The surface this binder covered on protoporphyrinogen oxidase from Candidatus Methanoplasma termitum consisted of a phenylalanine-rich strand, flanked by helices and loops carrying many acidic side chains. The binder was a helical miniprotein of 77 residues. Every structure and binding effect described here was computed, not measured.

Target sequence: MGNKMPAKAVIYTSRLGKTRKIAKYIAKELHADEFDLKKQSVIDLSKYDHIVLGTGICAGKPYGALVSFLNENRNQLINKKESLFISCMYDDMKGVNQLERVSSELKIRDAFFFHGKGEKNDAGMEVSVDEFIKEMLKR

Starting binder: DDDEGLDPAARRKIRKIRKKLKKEAKDNVDLLGNKLQQTDDPEEKELIQSRLNFLLRFVARKMRQEERKVRREARRQ

The predicted pose of the binder on its target:
Amino acid sequence: MGNKMPAKAVIYTSRLGKTRKIAKYIAKELHADEFDLKKQSVIDLSKYDHIVLGTGICAGKPYGALVSFLNENRNQLINKKESLFISCMYDDMKGVNQLERVSSELKIRDAFFFHGKGEKNDAGMEVSVDEFIKEMLKR
Amino acid sequence: DDDEGLDPAARRKIRKIRKKLKKEAKDNVDLLGNKLQQTDDPEEKELIQSRLNFLLRFVARKMRQEERKVRREARRQ
Repeated sequence: MGNKMPAKAVIYTSRLGKTRKIAKYIAKELHADEFDLKKQSVIDLSKYDHIVLGTGICAGKPYGALVSFLNENRNQLINKKESLFISCMYDDMKGVNQLERVSSELKIRDAFFFHGKGEKNDAGMEVSVDEFIKEMLKR
Repeated sequence: DDDEGLDPAARRKIRKIRKKLKKEAKDNVDLLGNKLQQTDDPEEKELIQSRLNFLLRFVARKMRQEERKVRREARRQ
């Protein structure tokens, strides 16, 4: 049985693969386990100290699979650190405003967004994803 | 050095872009800044500061991106 330190999980839902690509990169850099909510909706959270949630946005709303997951797991999440990233199309203040609205709706204050149109790192990932990872490593 | 060789119309456009982006971000920067001043919990302060820093970096990157577009257009002329 592997000795797993108190660890991070990246739990995400993706429709077109963009959020999945970001989530896999984040999980690799954080040494976190990853869970795709389209493949697995029941997750043993007892292993993790920090839950990093990821979703795309449709009509201004996070995907229903994430909302359902949060509602079904409230009791397990009470004593865990929760962080959120959203993947959206807006590369302007609409994206910031959308983040604030989704953050408030999901009650996750540690929240960030990516739009994919900005400067890229050597791995082809938006530089702001690396900044997010740095913040997550502090949690 | 890039600004010294840039024509006046391009320089004016860059100044307008900077002013516009700062104006657009002002409400959100002020909101987070006020929350930071009103919060006594150190953990909460750290989270608010982290989001404020992310927003400021987002704006700075957007400014650089738009300025590079203006400089490229000016060189093609």

At the start, the binder's second helix laid F54, L55 and F58 over a patch that included target M93, V96 and F112 to F114. Around them, binder R51, R61 and K62 formed salt bridges with target E100, E131 and D91, respectively. Each trial was compared with the best design up to that point, called the parent sequence.

## Trial 1: F54T

When introduced into this binder, F54T was predicted to impair binding severely. Binder F54 had rested against target F112, F113, F114 and S128, whereas the threonine variant could not be placed reliably. A small, polar side chain probably could not cover that aromatic patch.

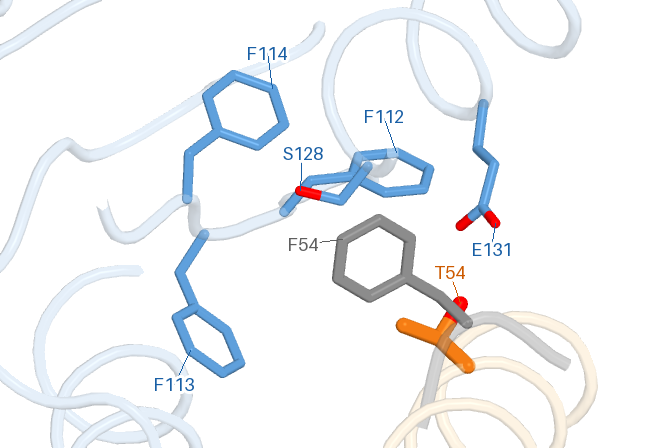
F54T beside target F112, F113 and F114, with the old side chain gray, the new one orange and target residues blue. Each close-up shows one of several predicted models, with close polar atoms joined by dashes; the description keeps to bonds found in a majority of the models.

## Trial 2: F54W

The modelled interaction between the target and the F54W variant was essentially unaffected. Tryptophan kept target F112 and F113 but lost F114 and S128, while binder R57 gained a salt bridge to target E131. Another large aromatic ring seemed acceptable but offered no advantage, so F54 stayed.

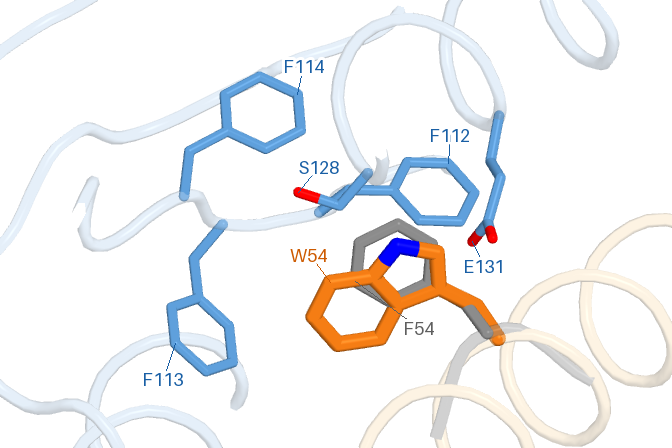
F54W with target F112, F113, F114 and S128.

## Trial 3: F54Y, R61N, K62R

One would expect the F54Y, R61N, K62R variant to bind far more weakly than the parent sequence. No dependable complex emerged. The hydroxyl at position 54 may have suited the target's phenylalanines poorly, and asparagine could not replace R61's salt bridge to target E131, but these effects were not separated.

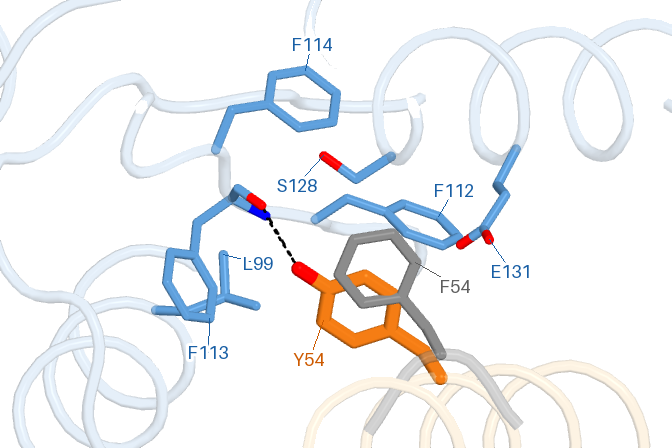
F54Y with target L99, F112, F113 and F114.

## Trial 4: Q65E

Next to the parent sequence, the Q65E variant was predicted to bind better, and it was carried forward. Glutamine had only grazed target K117, and glutamate made no lasting contact, so local contacts did not explain the gain. Elsewhere, binder L47 and S50 settled against target R139 and E135, respectively.

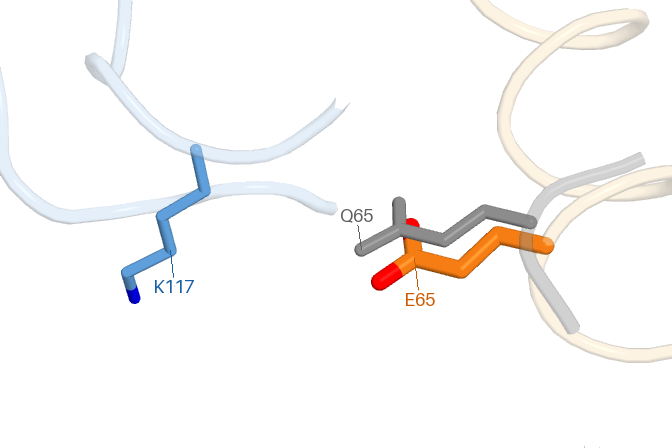
Q65E beside target K117.

## Trial 5: E46D, S50Y, R57N

From what the model said, E46D, S50Y and R57N together likely diminished binding greatly. The binder had no convincing placement. Its E46 and R57 had been marginal contacts, while S50 had hydrogen-bonded to target E135. Crowding by the much larger tyrosine was plausible, though not tested alone.

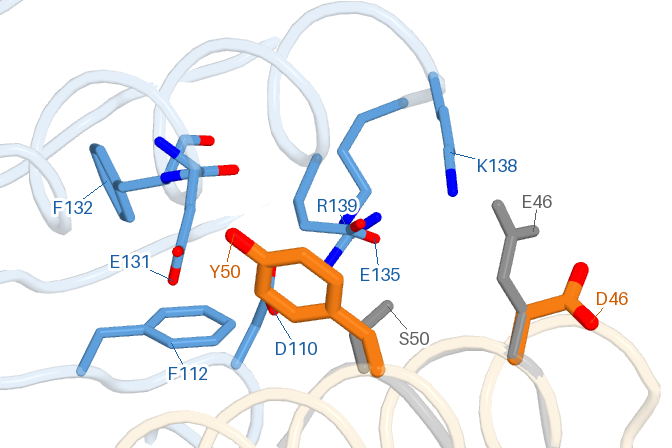
S50Y and E46D laid onto the earlier design's pose, near target E135, K138 and R139.

## Trial 6: F58Y

Introducing F58Y sharply impaired predicted binding. Binder F58 had nestled among target D91, D92, V96 and F113, but tyrosine lay against M93 and H115 instead, and binder A25 and N28 lost their packing with target M93. The added hydroxyl apparently did not fit where the plain ring had sat.

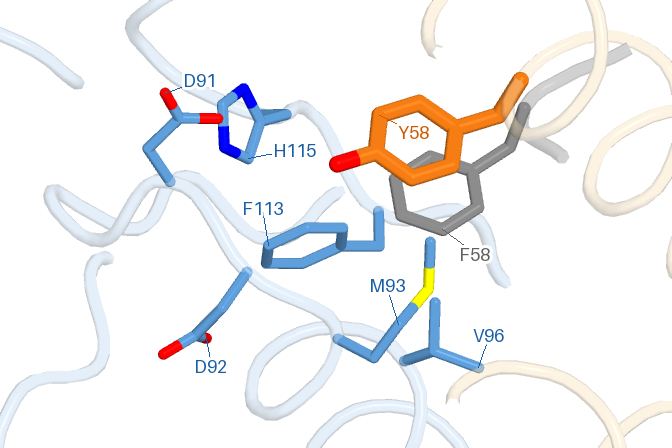
F58Y among target D91, M93, V96, F113 and H115.

## Trial 7: S50A

The computed interaction benefited from S50A, which joined the parent sequence. Alanine gave up the hydrogen bond to target E135 but still leaned on that residue. Binder F54 gained contact with target E131, and binder E65 hydrogen-bonded to the backbone of target E119. Alanine's preference for helices and easier burial may have outweighed the lost bond.

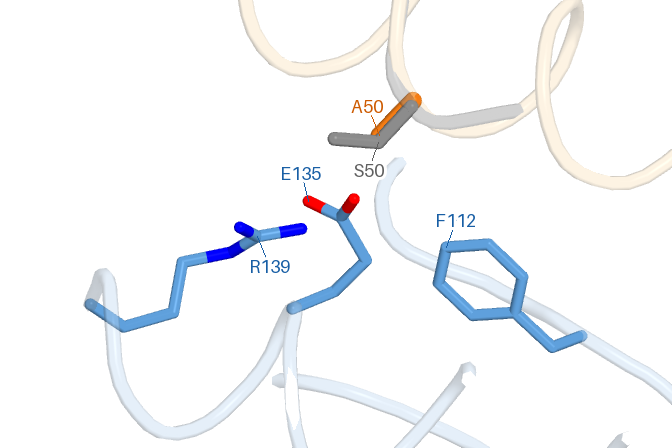
S50A with target F112, E135 and R139.

## Trial 8: N28V, L47Q, A50Y

The N28V, L47Q, A50Y variant was expected to bind much more weakly than the parent sequence. Its position on the target was uncertain. Valine could not reproduce N28's side-chain hydrogen bonding with target N97, glutamine replaced a leucine lying against target D110 and R139, and tyrosine added bulk beside target E135. Any of these could have contributed.

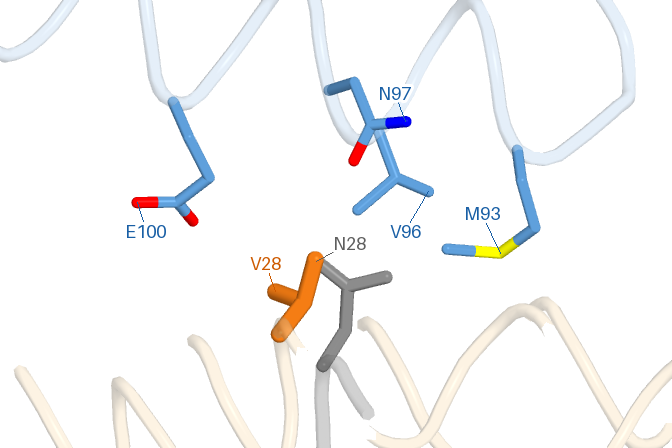
N28V with target M93, V96, N97 and E100.

## Trial 9: F54V

Compared with the parent sequence, the F54V variant bound far worse in the model. The binder shifted, with valine touching target L99 in place of the ring's partners F112, F114, S128 and E131. Binder N28 also lost its hydrogen bond to target N97. Hydrophobicity alone seemed insufficient here without a ring's reach and breadth.

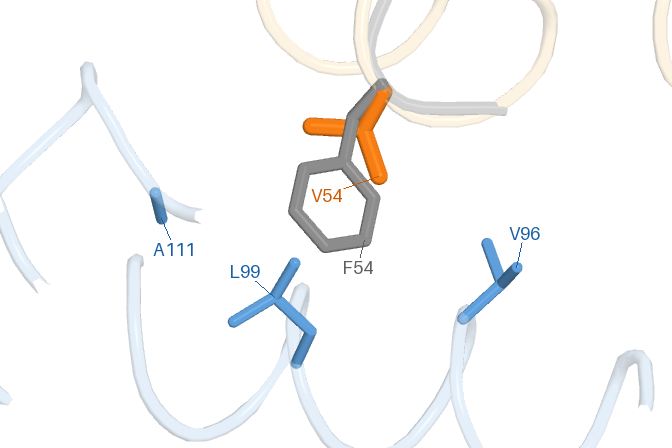
F54V near target V96, L99 and A111, with the old binder laid onto the new pose.

## Trial 10: R61F

According to the model, R61F likely weakened binding by a wide margin. Arginine had lain along target V127 and S128 and paired with E131, whereas phenylalanine met only G118. The hydrogen bonds from binder N28 and E65 also disappeared. This position probably needed a long, positive side chain to complement the target's glutamate.

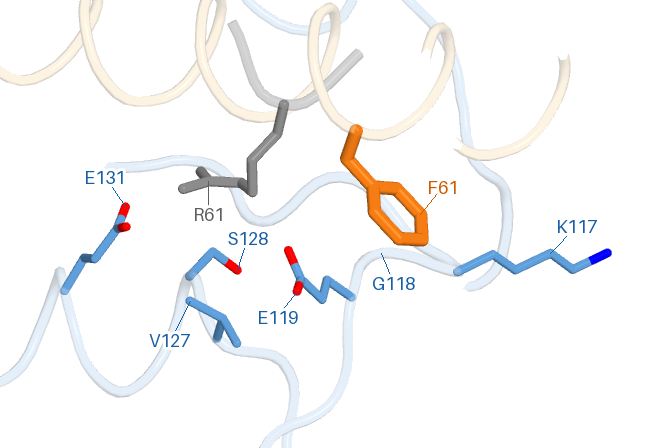
R61F with target G118, V127, S128 and E131.

## Trial 11: F58Y

When introduced into the parent sequence now carrying A50, F58Y was predicted to impair binding. Tyrosine hydrogen-bonded to target D91, but again left V96 and F113 for M93 and H115. The penalty was milder than in trial 6, yet the new bond apparently did not repay the displaced packing.

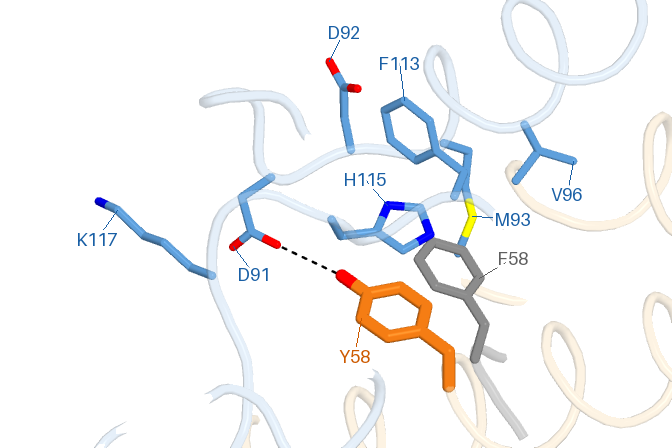
F58Y with target D91, M93, F113, H115 and K117.

## Trial 12: F58K, R64P, E65V

The predicted interaction benefited from F58K, R64P and E65V together, and this variant became the parent sequence. Lysine traded the ring's packing for a salt bridge to target D91 and a hydrogen bond to the backbone of target F113, chemistry well suited to an acidic loop beside a strand. Binder P64 and V65 made no persistent contacts, giving up their predecessors' links to target E119.

The first helix also changed its footing: binder E24 and D27 met target D92 and M93 as binder A25 and N28 lost packing. In the binder's loop, D41 paired with target R109. No single substitution could be credited with the gain.

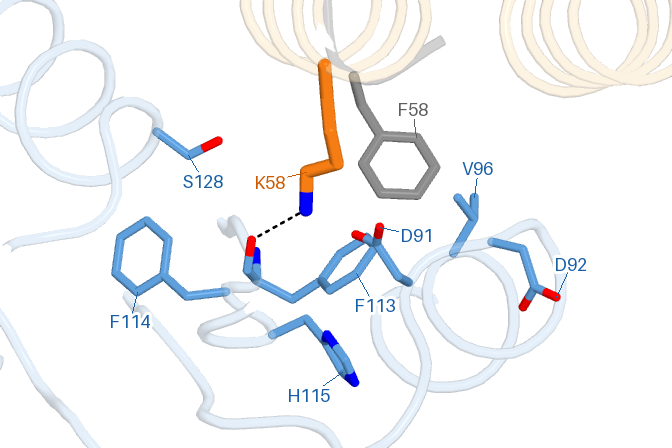
F58K among target D91, D92, V96 and F113.

## Trial 13: K58Y, R61F, V65E

One would expect far weaker binding from the K58Y, R61F, V65E variant than from the parent sequence. No trustworthy arrangement was found. Binder K58 and R61 had paired with target D91 and E131, so removing both charges while adding a glutamate probably made a poor match for this acidic surface.

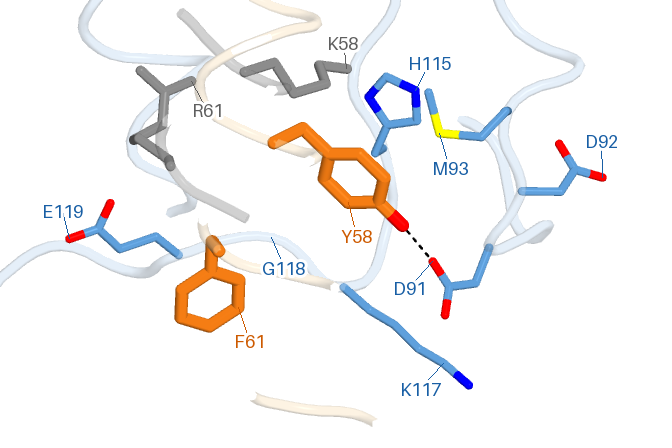
K58Y and R61F with target D91, M93, H115 and G118.

## Trial 14: L47V, R51K, K58Y

Next to the parent sequence, the L47V, R51K, K58Y variant was computed to bind much worse. Valine kept target D110 but lost R109. Lysine at position 51 preserved the salt bridge to target E100 and the backbone hydrogen bond to R109, but not the one to A111. Tyrosine again turned toward target M93 and H115, with a hydrogen bond to D91 replacing the salt bridge. That echoed earlier tyrosine variants, though the other substitutions may have shared the blame.

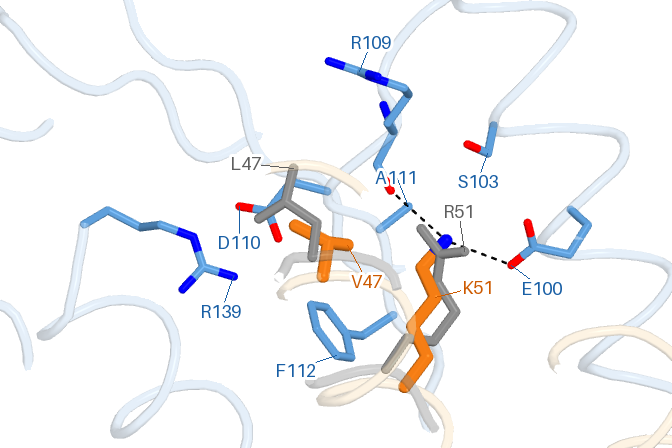
R51K and L47V with target E100, R109, D110 and A111.

## Trial 15: A50R

Going by the model, A50R likely diminished binding drastically. Alanine had only brushed target F112 and E135, and the arginine variant found no well-defined position. Although the nearby glutamate offered a complementary charge, there was probably too little room, consistent with both variants that carried tyrosine here.

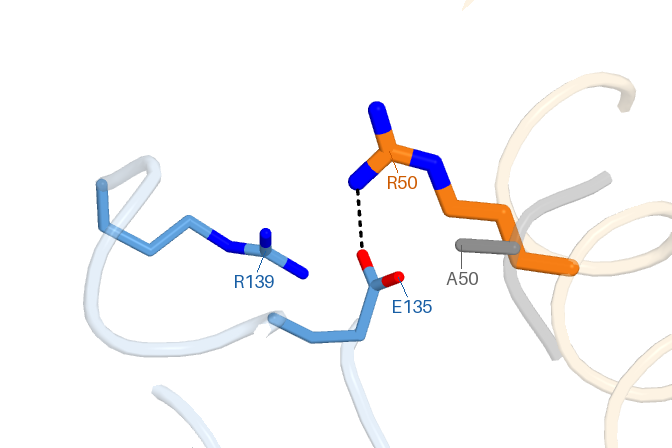
A50R beside target E135 and R139.

## Trial 16: R68H

Introducing R68H had no appreciable effect on predicted binding, and it was not kept. Neither side chain engaged the target consistently, which suggested that this part of the second helix lay outside the interface.

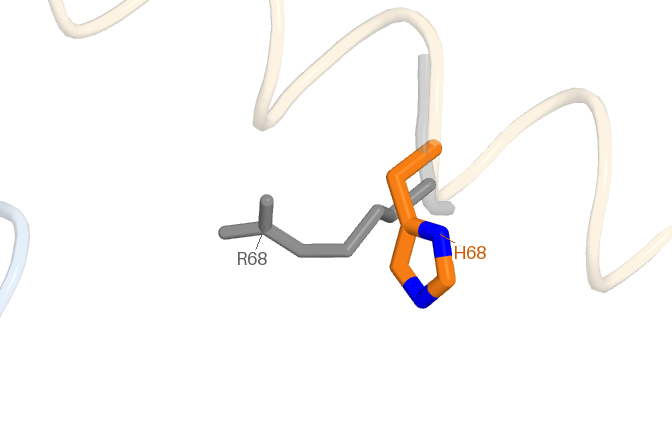
R68H, with no target residue close enough to be drawn.

## Trial 17: N28Y

The modelled interaction was largely unaffected by N28Y, so the parent sequence stood. Asparagine had by now only skimmed target M93 and V96. Tyrosine pressed against both and D92, but binder R51 lost its salt bridge to target E100, and the gain and loss may have cancelled.

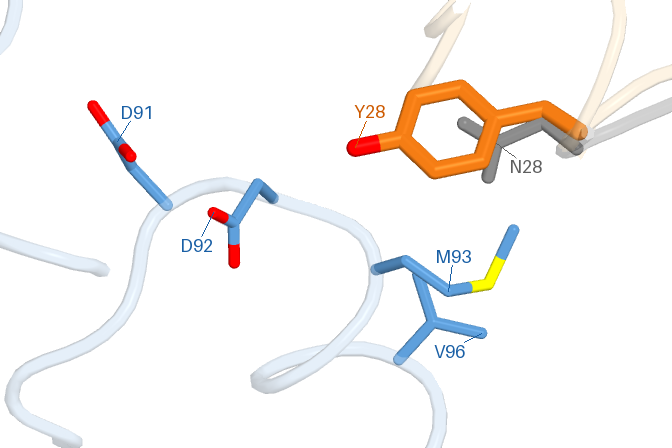
N28Y with target D91, D92, M93 and V96.

## Trial 18: K58Y, R61F, P64A

The K58Y, R61F, P64A variant was expected to hold the target far more weakly than the parent sequence did. The binder sat differently, with its Y58 against target V96 and F113, its F61 among target F112, S128, E131 and F132, and its A64 on target E131. This new packing apparently could not make up for the altered placement and the lost salt bridges to target D91 and E131.

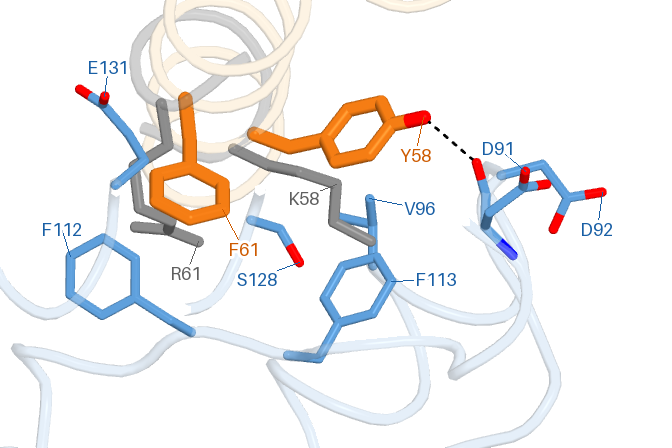
R61F and K58Y near target D91, F112, F113 and E131, with the old binder laid onto the new pose.

## Trial 19: E43I

Against the parent sequence, the E43I variant was predicted to bind far worse. No reliable complex was obtained, although binder E43 had made only glancing contact with target R109. Losing a negative charge near that arginine might have mattered, but the contacts did not explain so large a drop.

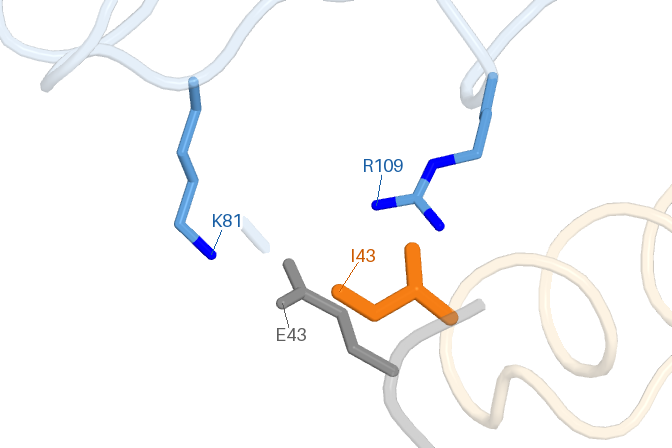
E43I with target K81 and R109.

## What the target wanted

The best design came from trial 12 and was predicted to bind far better than the start, with a confidently modelled interface. It carried S50A, F58K, R64P and Q65V, the last by way of glutamate.

Final binder: DDDEGLDPAARRKIRKIRKKLKKEAKDNVDLLGNKLQQTDDPEEKELIQARLNFLLRKVARKMPVEERKVRREARRQ

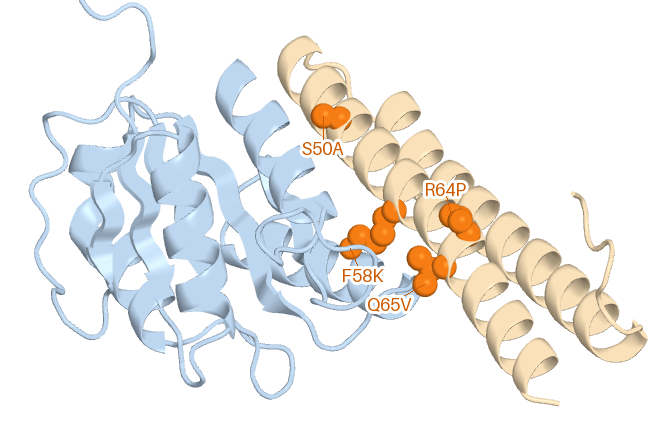
The final complex, with the target pale blue, the binder pale orange and side chains that differ from the start as orange spheres.

The predictions favored a large aromatic residue at binder position 54, over target F112, F114 and F132. Phenylalanine served, tryptophan did about as well, and threonine and valine fared badly. Beside it, binder L55 covered target V96 and F113, while position 50 did best as a small alanine.

Around that core, the predictions favored positive side chains facing the target's acids: binder R51 at target E100, binder K58 and K62 at target D91, and binder R57 and R61 at target E131. Of these positions, only 61 had its charge tested by a single substitution. The polarity reversed at target R109, which paired with binder D41 and E44.

The changes to avoid, on these predictions, were bulk at binder position 50, tyrosine at 58, phenylalanine in place of R61 and isoleucine in place of E43. Tyrosine at 28 and histidine at 68 were tolerated but brought no gain.